The target was an integron-associated effector binding protein domain-containing protein from Pasteurellaceae.

Target sequence: MALTLYPIVQQRLNNKIAHEIIPALWQNTLKQLPQDQDCYGIYFNYAGDHQADYDFAIASSAVLKTDFPTIDIEDLNVYEVFRCKTDEIYQTWQLIWKKEQQGLLKRAYSVDFEKYYPDGLVEIYIAVVPHC

Starting minibinder: DDDDEERLERLVRRFFRFVRRAERSHGDEAERAIRRAERALEEVARAASEANIGEPFQSISGLFLLLFLVLRKFQ

Backbone model:
């Protein structure tokens, strides 16, 4: 199953500067997002793992006129999906990193994303290396 | 490390306490809870940037979306 995402904003980041940039990106972009539509936080173009530089985008699945190229997910079947409520996002990321650290989750570091539903459901999509 | 991770988790829990209080309240009480949630999240972000645990910002990025959605609901 494929998914096409339309970035509204996009910026190269790392964890050292993210605290100054990401809050403003969400605050400014939320004005452009209808309350009844899904939105996405996307992490891609990793320089290494999650601790190095990466691109961050806020996107919609609805077709939008935007200054950024689409982000195309060719096959959602190569993703491990972690479902949680909004107040569980922090703990869910901790679980993901713990599984990775233990060798239980083989991350591809291609494109990872968070899908935010209007009703407070969150799905975190982690790209995984296919088994041979 | 352990101290940084424990402090960050504590700060995140405090943020959610204020968000829940705002959602269960109305009027001046809700407005005060929202402002406290906002300050709590700023402290979370600062602590994450200062921590030596290599925590990526992904774990707290969506908390800003949540805060701003709550703010939009209460206007």
């Amino acid at each position: 199953m494929a998914l096409t995402l339309y970035p509204i904003v996009q910026q190269r980041l790392n964890n050292k500067i993210a605290h100054e940039i990401i809050p403003a990106l969400w605050q400014n972009t939320l004005k452009q997002l209808p309350q009844d539509q899904d939105c996405y936080g996307i992490y891609f173009n990793y320089a290494g793992d999650h601790q190095a530089d990466y691109d961050f985008a806020i996107a919609s699945s609805a077709v939008l006129k935007t200054d950024f190229p689409t982000i195309d997910i060719e096959d959602l079947n190569v993703y491990e999906v972690f479902r949680c409520k909004t107040d569980e996002i922090y703990q869910t990321w901790q679980l993901i990193w713990k599984k990775e650290q233990q060798g239980l989750l083989k991350r591809a570091y291609s494109v990872d994303f968070e899908k935010y539903y209007p009703d407070g459901l969150v799905e975190i999509y982690i790209a995984v290396v296919p088994h041979c | 490390d352990d101290d940084d991770e424990e402090r960050l988790e504590r700060l995140v829990r405090r943020f959610f306490r204020f968000v829940r209080r705002a959602e269960r309240s109305h009027g001046d009480e809700a407005e005060r809870a929202i402002r406290r949630a906002e300050r709590a999240l700023e402290e979370v972000a600062r602590a994450a940037s200062e921590a030596n645990i290599g925590e990526p910002f992904q774990s707290i990025s969506g908390l800003f979306l949540l805060l701003f959605l709550v703010l939009r609901k209460f206007q």

All structures and changes in binding were computed, not measured.

The first mutant combined E55D and F57L. The binder's loop residue Glu55 hydrogen-bonded to target Gln94 and lay against Trp97, while its Phe57, on helix 3, met target Asn15, Ala18, His19, Ile22 and Pro23. The pair was predicted to disfavor complex formation. No reliable pose emerged, so the cause remained unclear.

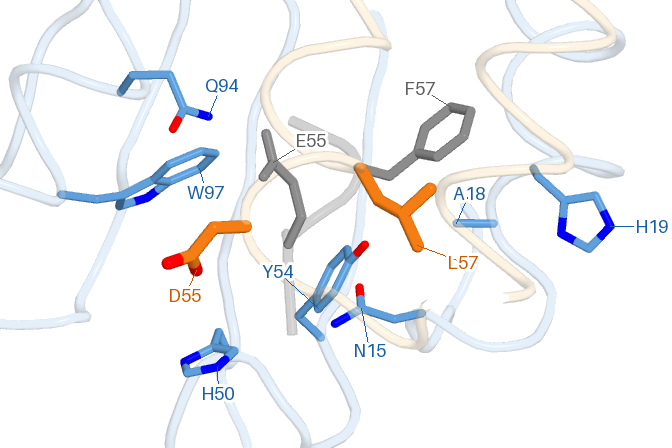
E55D and F57L (old side chains gray, new orange) are shown with target residues in blue, including His19, Gln94 and Trp97. Here and below, any dashes link polar atoms that lie close in one sampled model; the description keeps to bonds found in a majority of the models.

E55Y and Q58L replaced the same glutamate and helix 3's Gln58, which touched target Tyr43 and Trp93. Relative to the current lead, still the starting design, predicted binding deteriorated sharply. The mutant could not be placed with confidence; losing either polar side chain may have mattered.

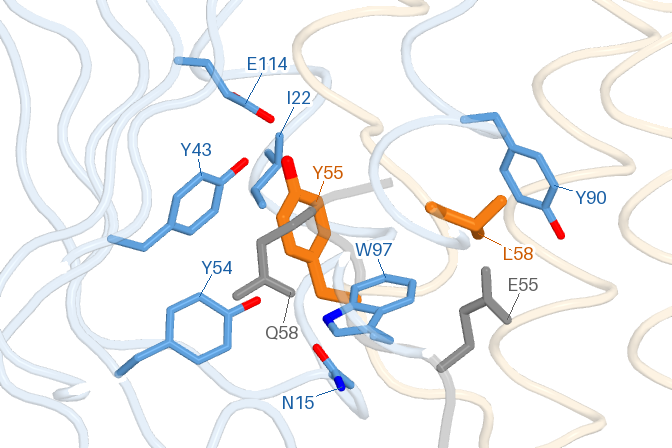
E55Y and Q58L are overlaid on the earlier pose, with target Tyr43, Tyr90 and Trp97.

A45M lengthened a helix 2 alanine that grazed target His19. The swap was unfavorable for predicted binding. The pose was uncertain, but a long side chain may have suited this peripheral position poorly.

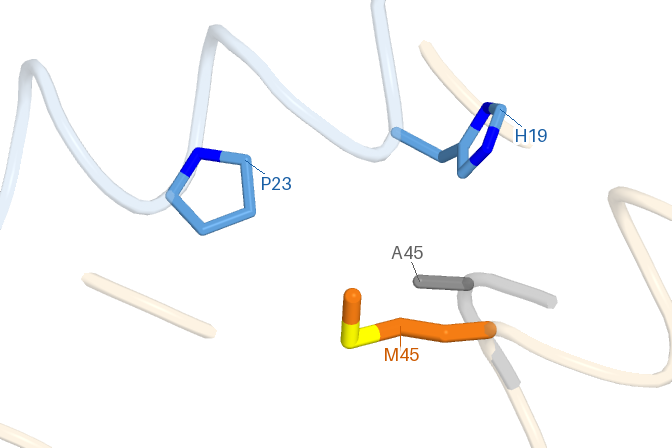
A45M is shown with target His19 and Pro23.

L66Y replaced a helix 3 leucine resting on target Thr86. It was predicted to favor complex formation strongly, and this mutant became the current lead. The tyrosine reached both Thr86 and Asp87, probably because its ring covered more surface and its hydroxyl suited polar neighbors. Binder Leu63 also gained contact with target Tyr90, although helix 1 lost some packing.

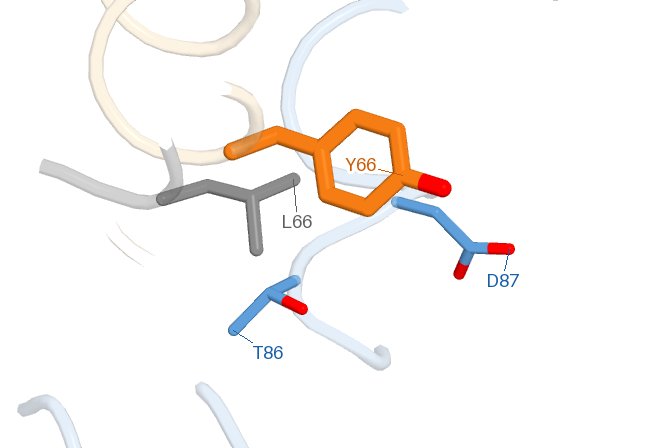
L66Y is shown with target Thr86 and Asp87.

P56T and F64I changed a loop proline lying against target Trp97 and a helix 3 phenylalanine against target Pro23. Relative to the current lead, modelled binding deteriorated greatly. No dependable pose resulted. Aromatic rings often stack well on proline, so losing the phenylalanine was a plausible, untested cause.

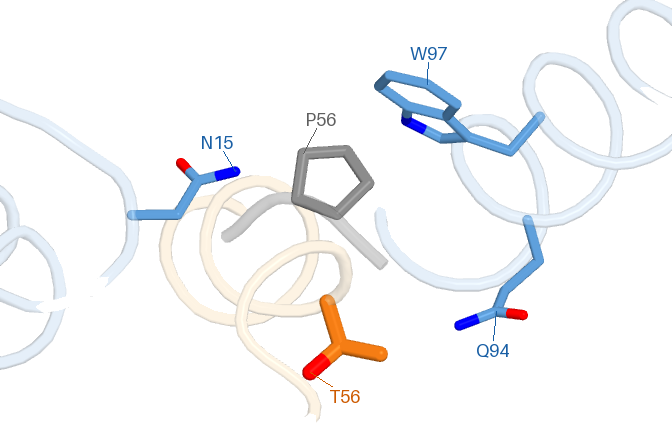
P56T is overlaid on the earlier pose, with target Asn15, Gln94 and Trp97.

A45K and G54Q enlarged the alanine near target His19 and a loop glycine that brushed target His50. The pair was unfavorable for computed binding, even though the lysine met His19 and formed a salt bridge with target Glu20. The glutamine only skimmed target Gln51 and Trp97. These contacts did not explain the decline.

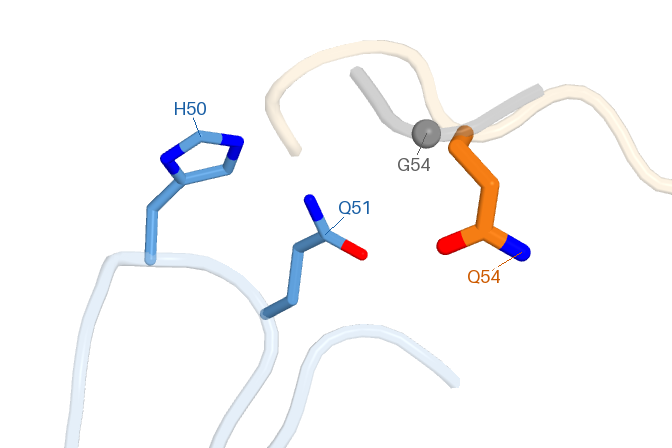
G54Q is shown with target His50 and Gln51.

L65F and F68Y both altered helix 3. The leucine touched target Trp26, Leu30 and Tyr116, and the phenylalanine touched target Pro23, Trp26, Gln27 and Leu30. Together the swaps were predicted to disfavor complex formation strongly. Binder Phe65 additionally reached target Cys39, binder Tyr68 left Leu30, and the loop lost its hydrogen bond to target Gln94. Extra bulk may have changed how the helix sat.

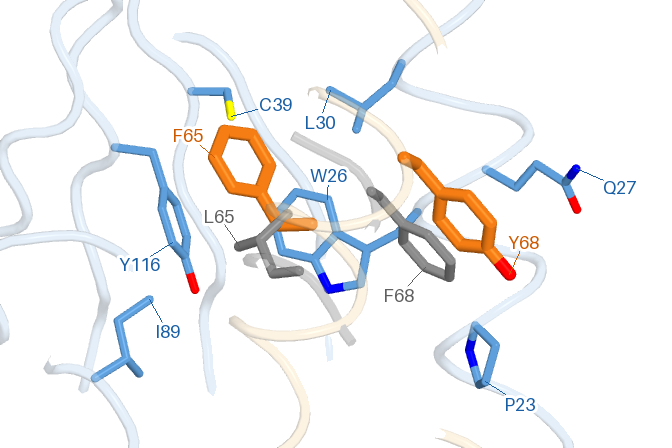
L65F and F68Y are shown with target Trp26, Leu30, Cys39 and Tyr116.

P56N alone replaced the loop proline beside target Trp97. Predicted binding persisted essentially unchanged, and the current lead was retained. The asparagine found no lasting partner, but binder Ser59 gained hydrogen bonds to target Gln94 and the Tyr90 backbone, perhaps compensating.

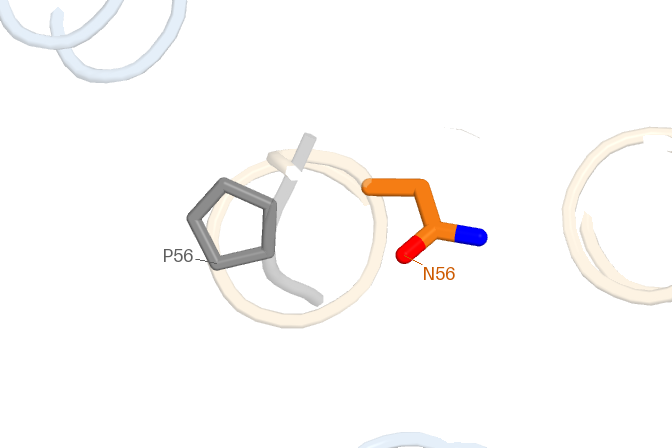
P56N is shown with the old binder overlaid on the new pose and no target residue close enough to draw.

L65V shortened the leucine contacting target Trp26, Leu30 and Tyr116. The swap was favorable for predicted binding and joined the current lead. Valine kept both aromatic partners while giving up Leu30, suggesting that a compact hydrophobic group fitted this spot more comfortably.

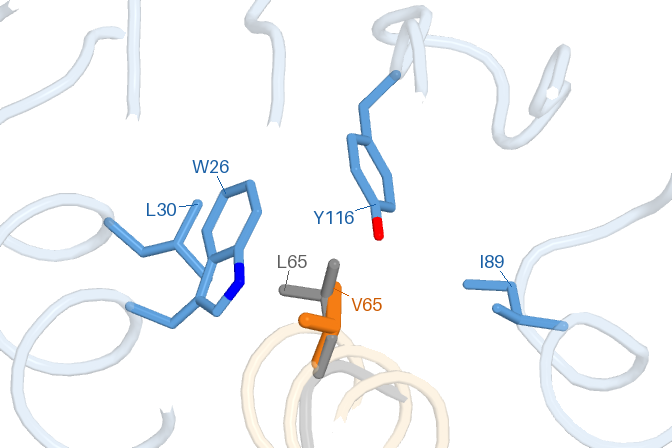
L65V is shown with target Trp26, Leu30, Ile89 and Tyr116.

F64A and Y66L removed two rings, one facing target Pro23 and the other target Thr86 and Asp87. The pair was expected to disfavor complex formation heavily. Both replacements kept those partners, and the alanine also met target Trp26, but binder Phe68 lost Pro23 and Trp26. Undoing L66Y probably contributed, though the two effects were not separated.

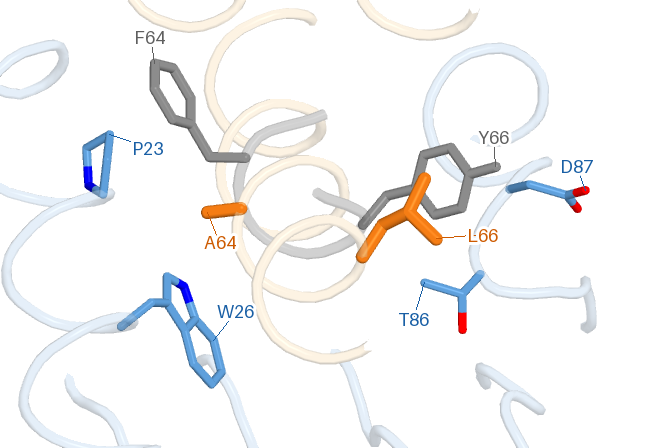
F64A and Y66L are shown with target Pro23, Trp26, Thr86 and Asp87.

G62I added a branched side chain where helix 3 lightly touched target Thr86 and Ile89. Against the current lead, computed binding deteriorated steeply. No trustworthy pose was found. Glycine probably allowed a close approach that isoleucine blocked.

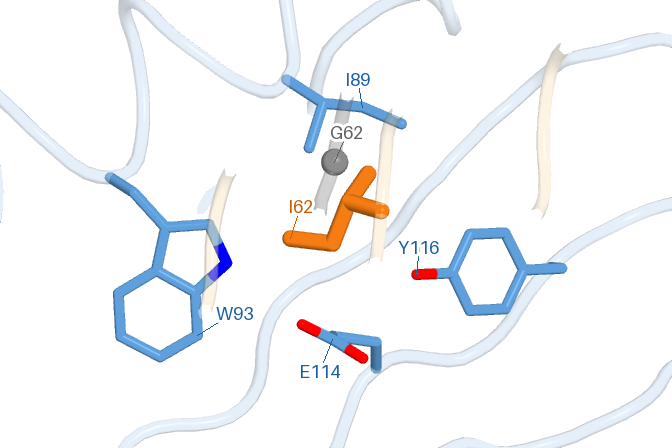
G62I is shown with target Ile89, Trp93, Glu114 and Tyr116.

S49N and F57V changed a helix 2 serine grazing target His19 and the phenylalanine against target Ala18, His19 and Ile22. The pair was favorable for modelled binding, and both swaps were carried forward. Asparagine settled against His19, valine kept the phenylalanine's partners, and binder Ile53 and Pro56 reached target Trp97 and Trp93, respectively. Either swap may have helped seat the loop.

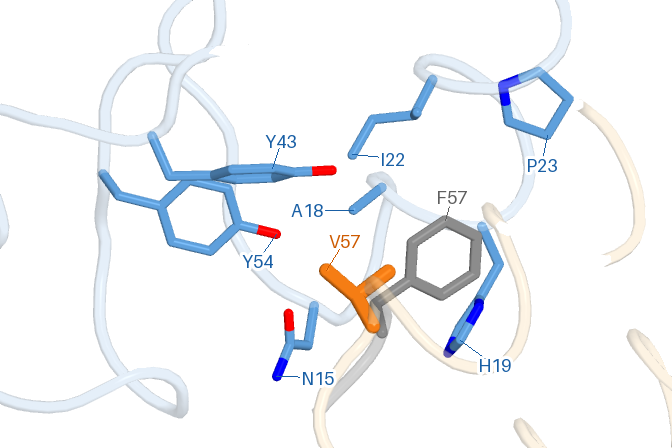
F57V is shown with target Ala18, His19 and Ile22.

L63V and F68Y altered a helix 3 leucine on target Tyr90 and the phenylalanine on target Pro23, Trp26 and Gln27. They were predicted to disfavor complex formation severely. The pose remained unresolved; a shorter reach toward Tyr90 was one possible cause.

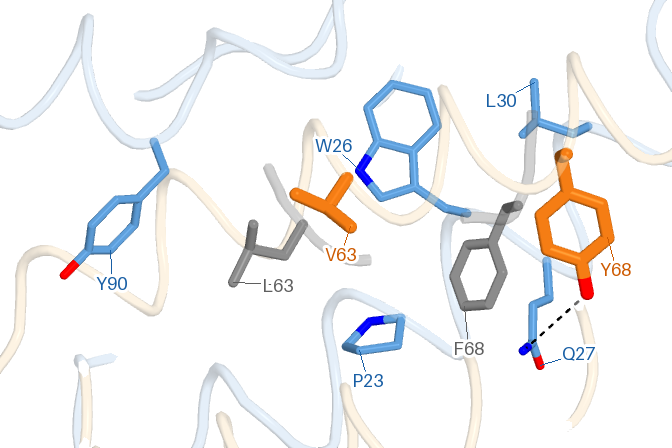
L63V and F68Y are shown with target Pro23, Trp26, Gln27 and Tyr90.

Another mutant paired the same F68Y with F64W, enlarging the other ring on target Pro23. Predicted binding stayed about level, so the current lead stood. Both new rings kept the old contacts. Tyrosine was thus tolerated at binder position 68 here, hinting that its earlier companions, L65F and L63V, had caused those declines.

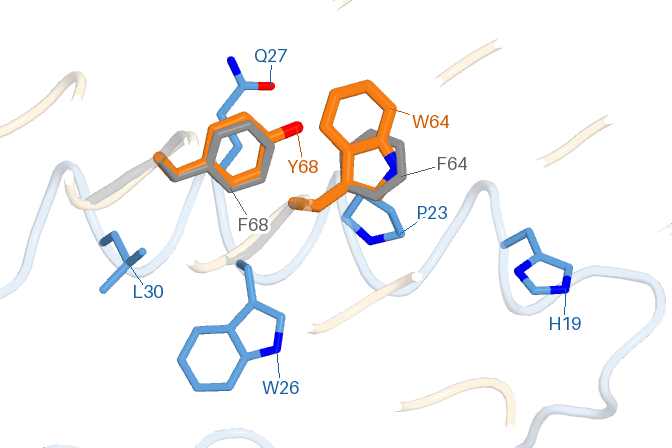
F64W and F68Y are shown with target Pro23, Trp26 and Gln27.

F16L and G54Y replaced a helix 1 phenylalanine against target Asp87 and the loop glycine skimming target His50, Gln51 and Trp97. The pair was favorable for predicted binding and entered the current lead. Leucine scarcely reached Asp87, but the tyrosine lay against target His19, and binder Glu9 gained a hydrogen bond to target Tyr90. The new ring contact may have helped, although neither swap was tested alone.

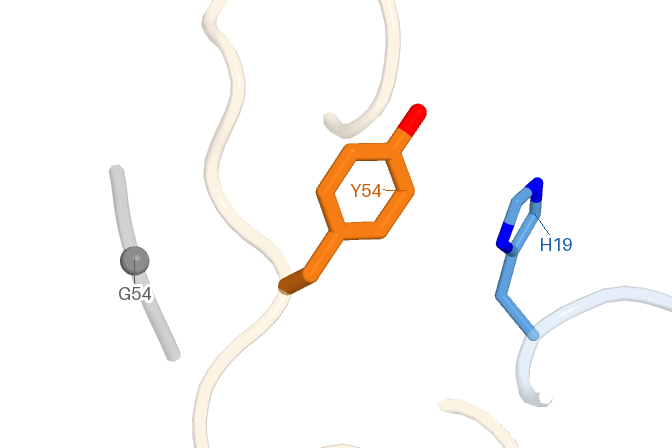
G54Y is shown with target His19, with the old binder overlaid on the new pose.

L63R and K73L changed the leucine on target Tyr90 and a helix 3 lysine brushing target Gln35. They were computed to disfavor complex formation strongly. The binder shifted: arginine merely grazed target His19, the new leucine had no stable partner, and binder Glu9 and Val12 lost Tyr90. A charge probably fitted this hydrophobic contact poorly.

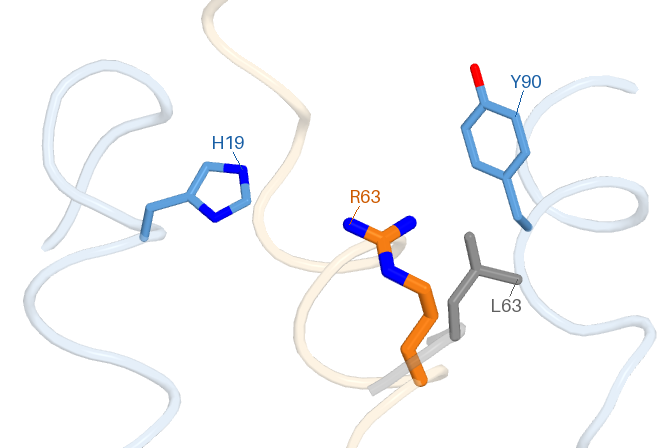
L63R is shown with target His19 and Tyr90.

The best design carried F16L, S49N, G54Y, F57V, L65V and L66Y. It was predicted to bind far better than the starting design, with a confidently modelled interface.

Final sequence: DDDDEERLERLVRRFLRFVRRAERSHGDEAERAIRRAERALEEVARAANEANIYEPVQSISGLFVYLFLVLRKFQ

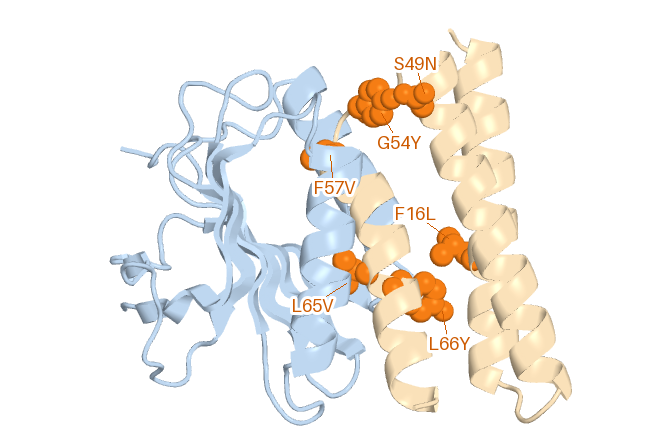
The final complex is shown with the target pale blue, the binder pale orange and the changed side chains as orange spheres.

The predictions favored an interface carried by helix 3 and the preceding loop. Binder positions 62 and 65 suited small residues: glycine near target Ile89, and valine against target Trp26 and Tyr116. The clearest gain came from tyrosine at binder position 66, across target Thr86 and Asp87. Paired swaps suggested, less firmly, aromatic rings at 64 and 68 by target Pro23, leucine at 63 against target Tyr90, and binder Asn49, Tyr54 and Val57 around target His19.

Polar residues completed the modelled interface. Binder Glu55 met target His50 and Trp97, binder Gln58 met target Tyr43 and Trp93, and binder Ser59 hydrogen-bonded to target Gln94. From helix 1, Glu9 and Val12 held target Tyr90, while Arg20 paired with target Asp87.

The predictions argued against bulk at binder position 62 and long side chains at 45. On the weaker evidence of paired swaps, they also discouraged a ring at 65, a shorter or charged residue at 63, losing the ring at 64, and replacing binder Glu55 or Gln58.